A binder for this eukaryotic cysteine proteinase inhibitor faced an awkward chemical problem. The site presented aliphatic and aromatic side chains on loops, beside strands bearing polar and charged groups, so a partner had to cover nonpolar surface without leaving those groups cut off from both water and hydrogen-bonding partners.

Target sequence: MAAGGVRQSEGFQNSLEIEDLARFAVDDYNKKQNGLLELKKVTNVKEQVVAGTMYYITLEAAEGGQKKVYEAKVWVKPWMNFKEVQEFKLLGDA

Starting design, a helical minibinder of 85 residues: SVEERLARRIYEDMLRTIDELFAGLDAEEVKQALKETALDMYEYAIMKIRQSKSGREKRRQLRKARGDIRLLRRKAEKIPRALLQ

All structures and outcomes below were computed, and none was confirmed by experiment.

In the starting model, the binder's second helix placed A33 and L34 against target V49, while T37 hydrogen-bonded to the backbone of target V50 and G52. Binder T37, D40, M41, Y44 and D68 surrounded target W79, and D40 formed a salt bridge with target K77. From the third helix, K64 and K75 hydrogen-bonded to the target's W79 backbone and T53, respectively. Each mutant was compared with the baseline, meaning the best design so far, and all replacements were in the binder.

## Mutant 1

Together, A27→F and L83→Y were predicted to leave stability essentially unchanged. In a binder loop, F27 only grazed target M1, while Y83 in the third helix lost the leucine's packing against that residue. A salt bridge appeared between K75 and target E47, but the starting design remained the baseline.

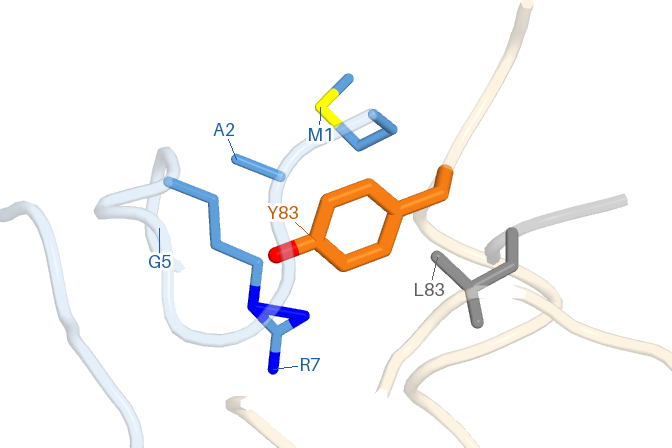
L83→Y with target M1, A2, G5 and R7, showing the old side chain in gray, the new in orange and target residues in blue. These views use one predicted model apiece and draw its polar contacts as dashes; the text follows the consensus of the predictions, so the two can differ.

## Mutant 2

D68→Y made no appreciable difference to predicted stability and was not retained. The tyrosine extended this position's packing from target W79 to neighboring P78, but K64 lost its backbone hydrogen bond. The gain and loss may have offset each other.

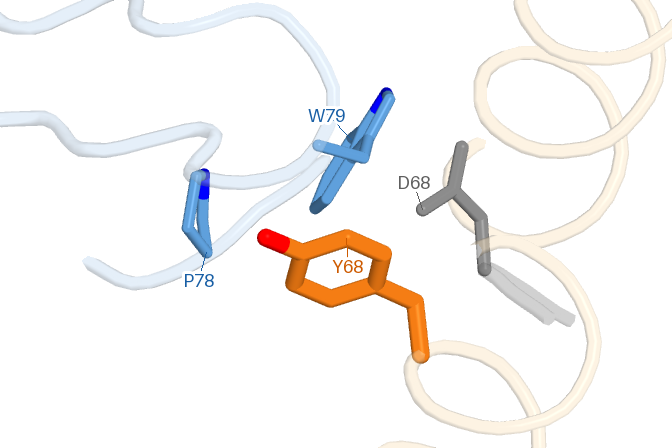
D68→Y beside target P78 and W79.

## Mutant 3

Combining E36→V, T37→E and Y44→H was predicted to destabilize the complex greatly. E36 had only brushed target A51, whereas T37 had bonded to the target backbone and Y44 had covered target W79 and M80. A longer, charged side chain plausibly fitted poorly at position 37, although the mutant could not be placed reliably and no replacement was isolated.

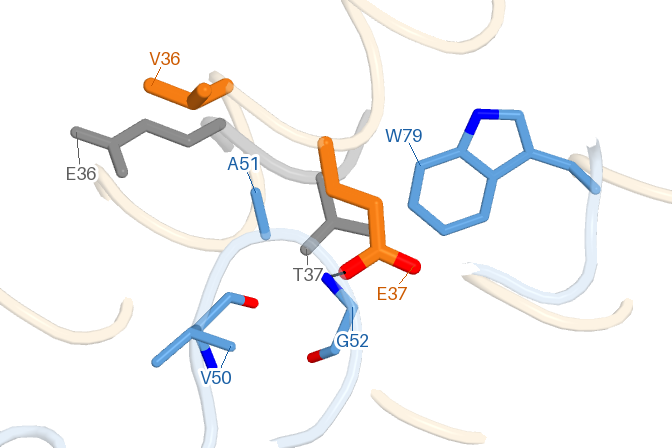
T37→E and E36→V with target V50, A51, G52 and W79.

## Mutant 4

K64→V with D68→L gave a large predicted destabilization. Both original residues had contacted target W79, and the mutant's binding geometry was uncertain. Extra hydrophobicity near the tryptophan was apparently not sufficient for a good fit.

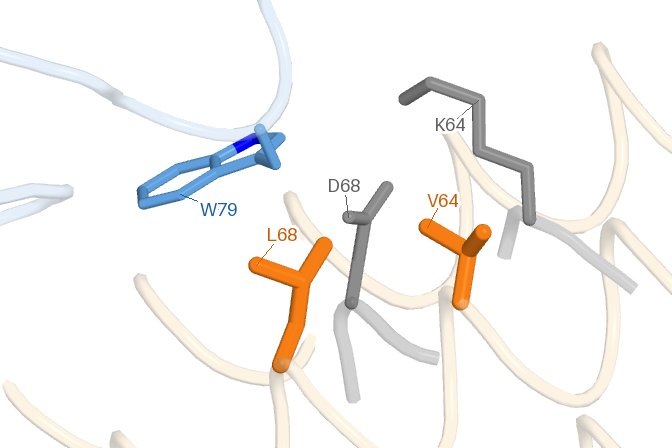
D68→L and K64→V near target W79.

## Mutant 5

The pair D40→R and M41→K was predicted to destabilize the complex severely. No dependable arrangement emerged, but the old contacts suggested possible causes: arginine put a positive charge where aspartate had paired with target K77, and lysine put another where methionine had lain against target W79.

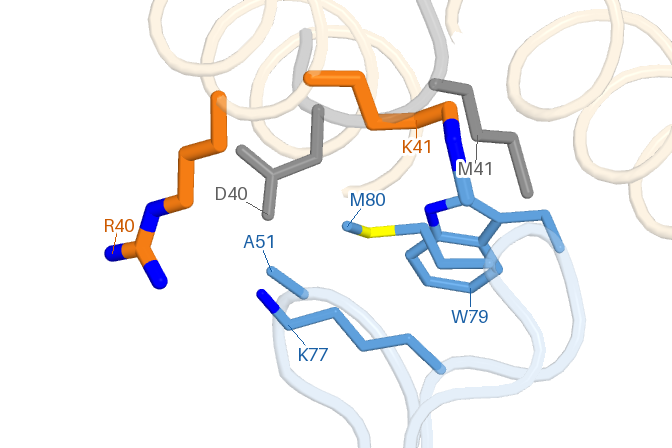
D40→R and M41→K with target A51, K77, W79 and M80.

## Mutant 6

With E29→N and D40→K, predicted stability fell sharply. E29 had scarcely reached target G4 and G5, so charge reversal opposite target K77 seemed the likelier cause. The new contacts were too uncertain to confirm this.

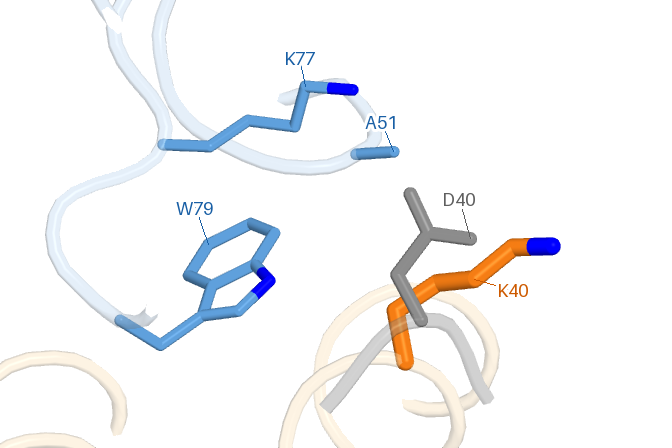
D40→K with target A51, K77 and W79.

## Mutant 7

D40→W and L83→I were together predicted to be strongly destabilizing, and the binder's position was unresolved. Tryptophan could not preserve the salt bridge to target K77 and may have crowded target W79. The change at position 83, which had touched target M1, was chemically milder but could also have contributed.

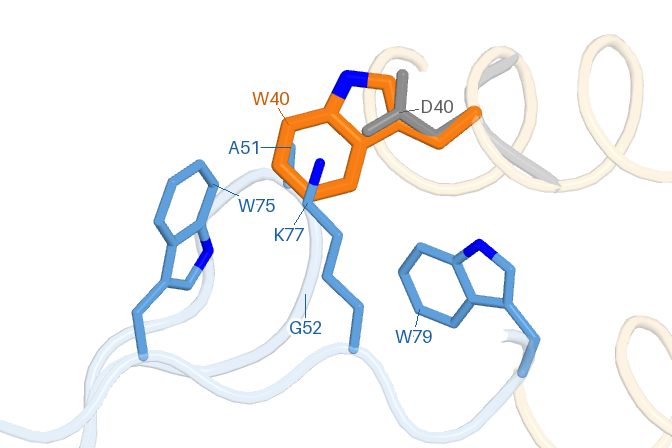
D40→W, overlaid on the baseline pose, with target W75, K77 and W79.

## Mutant 8

Introducing E29→D, L34→W and K64→I was predicted to destabilize the complex substantially. L34 had rested against target V49, where an indole may have been too bulky, and isoleucine lacked the amine with which K64 could reach the target backbone. Neither explanation could be checked without a trustworthy model.

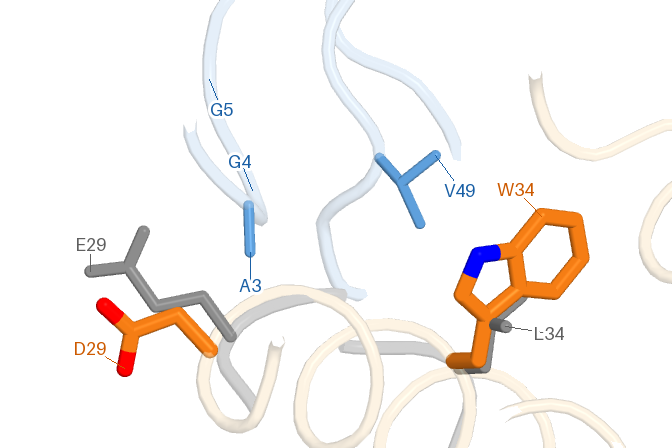
E29→D and L34→W, overlaid on the baseline pose, with target A3, G4, G5 and V49.

## Mutant 9

V30→M and Y44→F were predicted neither to stabilize nor to destabilize the complex, and were set aside. M30 gained contact with target V49, and K75 paired with target E47, without evident benefit. F44 preserved the packing against target W79 and M80, suggesting that the ring mattered more than the hydroxyl.

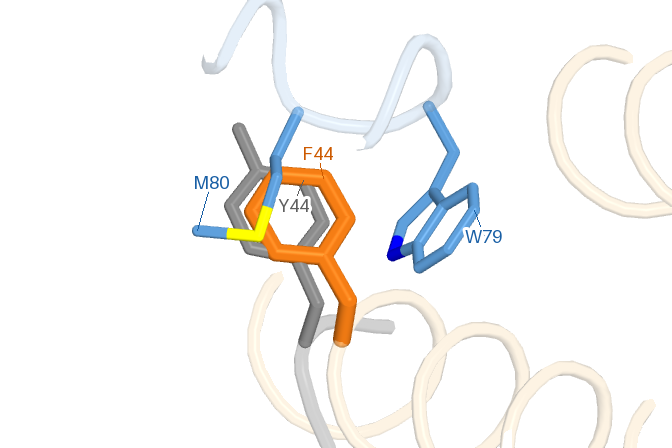
Y44→F beside target W79 and M80.

## Mutant 10

I10→T left predicted stability about where it was. Neither side chain at this first-helix position made a persistent target contact, consistent with the neutral result.

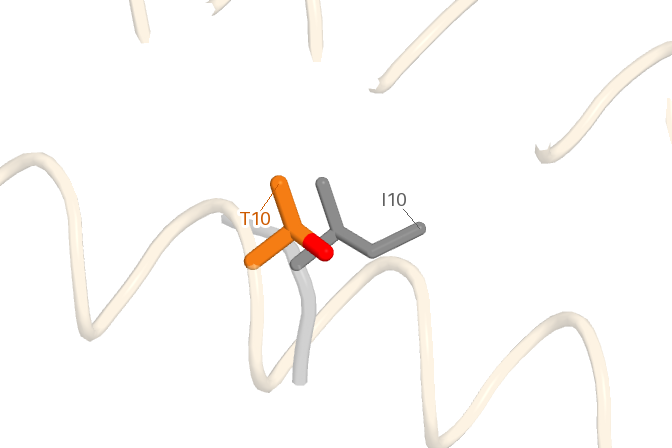
I10→T, with no target residue close enough to be drawn.

## Mutant 11

On its own, K75→L was predicted to destabilize the complex greatly, leaving no well-defined binding mode. Lysine had hydrogen-bonded to target T53 and, in some mutants, paired with target E47. Leucine could do neither, which suggested that this polar patch of the target's strands needed a polar partner.

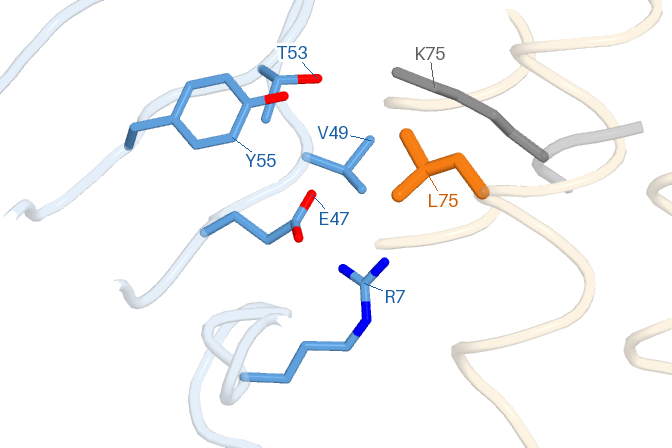
K75→L with target R7, E47, V49, T53 and Y55.

## Mutant 12

A33→F, D68→N and K75→R were jointly predicted to destabilize the complex. Phenylalanine may have been too large where alanine had met target V49 and V50. However, the other replacements altered side chains facing target W79 and T53, and the resulting contacts could not be established.

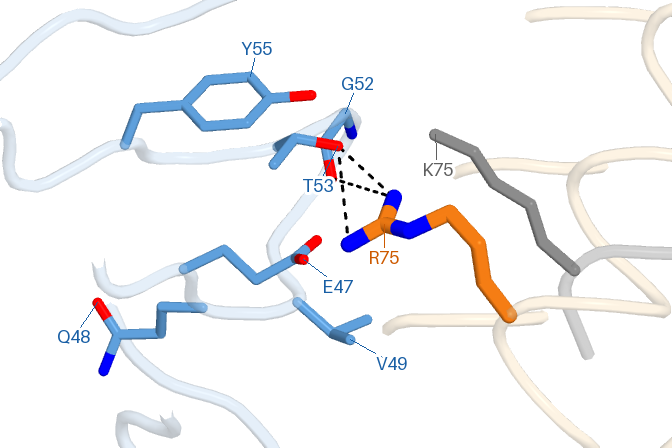
K75→R with target E47, V49, T53 and Y55.

## Mutant 13

The single replacement K64→F was predicted to be destabilizing and gave no reliable geometry. It removed the hydrogen bond to the backbone of target W79, yet mutant 2 had lost that bond without penalty. The bulky ring or the missing charge may therefore have mattered, or Y68 may have compensated in the earlier case.

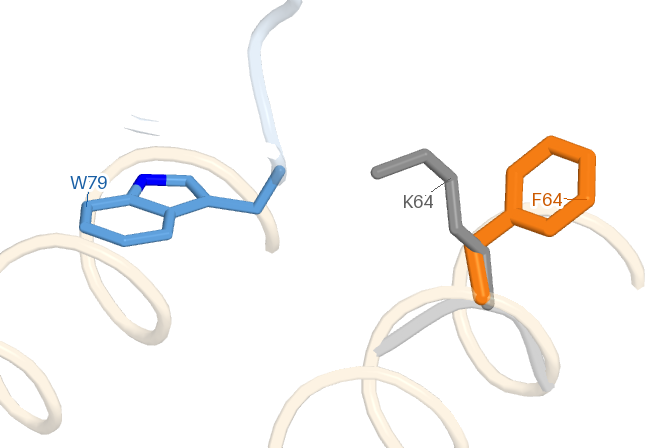
K64→F, overlaid on the baseline pose, near target W79.

## Mutant 14

For D26→Q, E29→R and Y44→Q, the prediction was a large destabilization, so the starting design was still the baseline. D26 and E29 had made little or no target contact, which pointed to the loss of the ring against target W79 and M80. The mutant's uncertain placement kept this inference tentative.

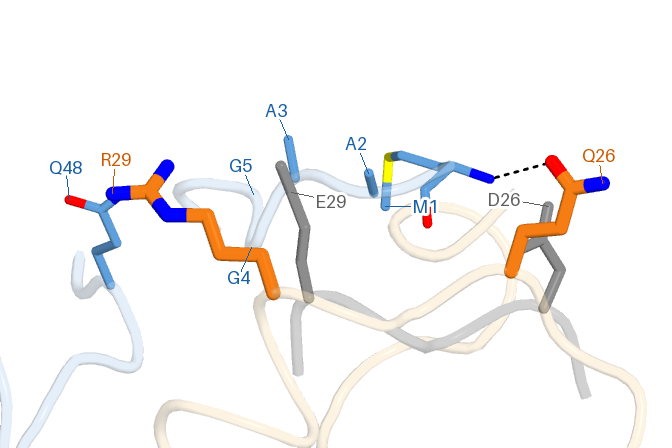
E29→R and D26→Q with target M1 through G5 and Q48.

## Mutant 15

Combining A33→G, D68→Y and A82→E was predicted to stabilize the complex, and all were carried into a new baseline. G33 only skimmed target V49, V50 and A51, perhaps allowing a closer approach, as E36 now packed against target A51. Y68 covered target P78 and W79, while K64 again lost its hydrogen bond.

Position 82, previously without steady contact, formed a salt bridge with target R7 despite the nearby like charge of target E10. Binder I79 also settled against target R7, and K75 paired with target E47. No single replacement could be credited, and D68→Y alone had been neutral.

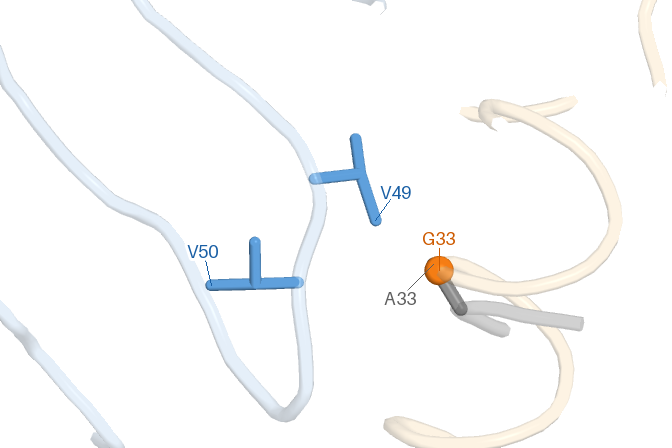
A33→G beside target V49 and V50.

## Mutant 16

T37→W with Y68→F was predicted to destabilize the complex severely relative to the new baseline. Phenylalanine retained a ring for target P78 and W79, whereas tryptophan replaced the small hydroxyl-bearing side chain bonded to target V50 and G52. The latter change seemed more disruptive, although the new interface was undetermined.

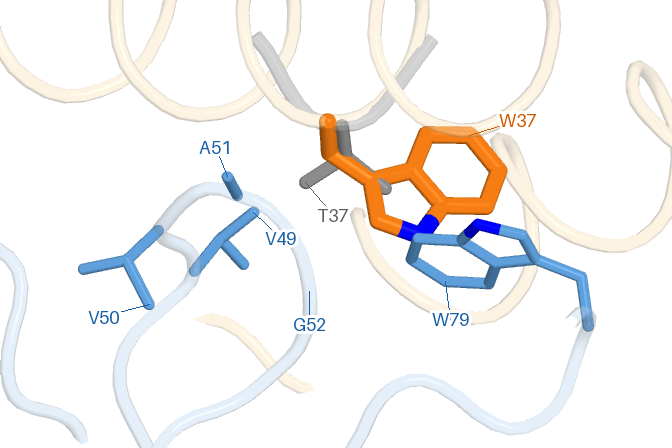
T37→W, overlaid on the baseline pose, with target V50, A51, G52 and W79.

## Mutant 17

M41→D and I79→S produced a steep fall in predicted stability, with no credible docking arrangement. Methionine had packed against target W79 and isoleucine against target R7. Shorter, polar side chains probably sacrificed that packing, and aspartate would have been costly to bury.

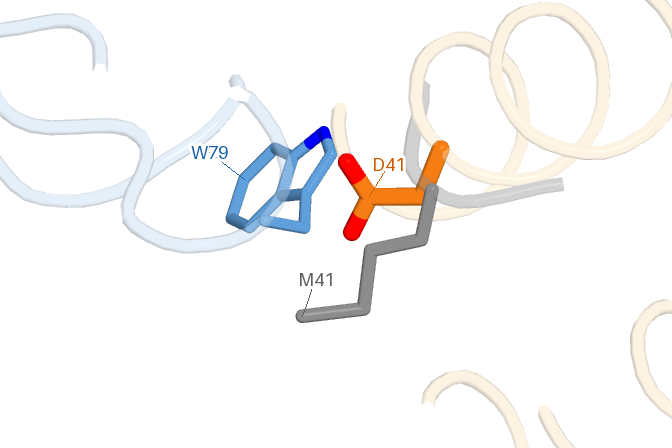
M41→D, overlaid on the baseline pose, beside target W79.

## Mutant 18

On its own, P80→V was predicted to stabilize the complex greatly, and it joined the baseline. Neither residue touched the target consistently, so contacts did not explain the result. Proline lacks a backbone amide hydrogen and disrupts helices, so its removal may have steadied the part of the third helix carrying K75, I79 and E82.

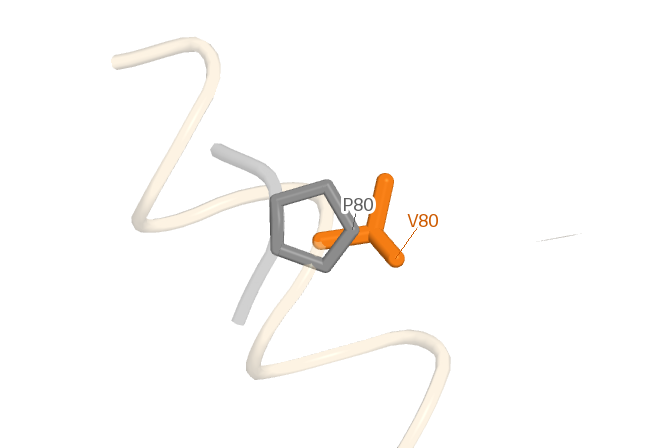
P80→V, with no target residue near enough to be shown.

## Mutant 19

V30→S and E36→A were together predicted to stabilize the complex, and both were kept. Position 30 still grazed target G5 and position 36 still packed against target A51, so the contacts offered no clear cause. Alanine favors helices and may have suited that nonpolar neighbor, but its effect was not isolated.

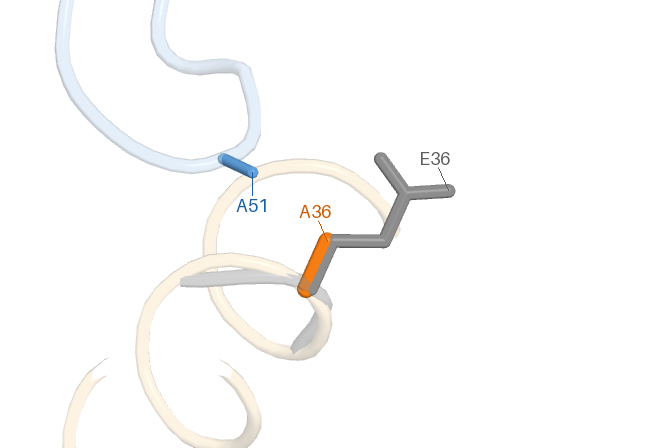
E36→A beside target A51.

## What the predictions favored

Mutant 19 was the best design overall, with a confidently modelled interface and a complex predicted to be far more stable than that of the starting design. It carried V30→S, A33→G, E36→A, D68→Y, P80→V and A82→E.

Final sequence: SVEERLARRIYEDMLRTIDELFAGLDAEESKQGLKATALDMYEYAIMKIRQSKSGREKRRQLRKARGYIRLLRRKAEKIVRELLQ

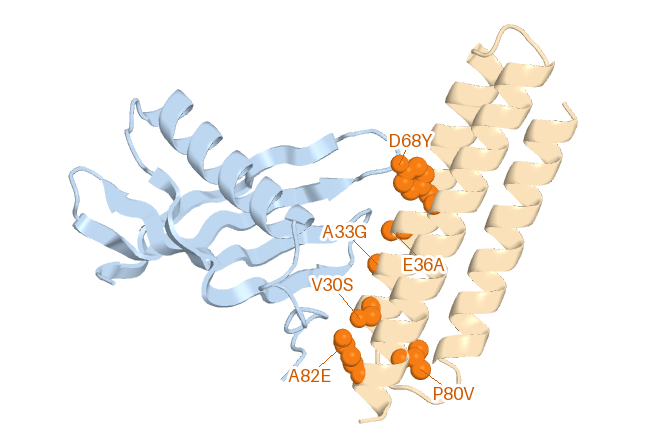
The final complex, with the target in pale blue, the binder in pale orange and side chains differing from the start as orange spheres.

The predictions favored a binder that enclosed target W79 with a nonpolar side chain at 41, an aromatic ring at 44 and aspartate at 40, which in the final model both hydrogen-bonded to that tryptophan and paired with target K77. Tyrosine at 68 extended the cover to target P78. Along target V49 to G52, the preferred design offered leucine at 34, a small hydrogen-bonding threonine at 37 and little bulk at 33 and 36. Its third helix supplied lysine at 75 for target E47 and T53, and isoleucine at 79 and glutamate at 82 for target R7.

Single replacements argued against leucine at 75, phenylalanine at 64 and proline within the helix at 80. Less directly, combined replacements argued against losing the acid at 40 or the six-membered ring at 44, placing charge at 37 or 41, and forcing large aromatic side chains into 33, 34 or 37.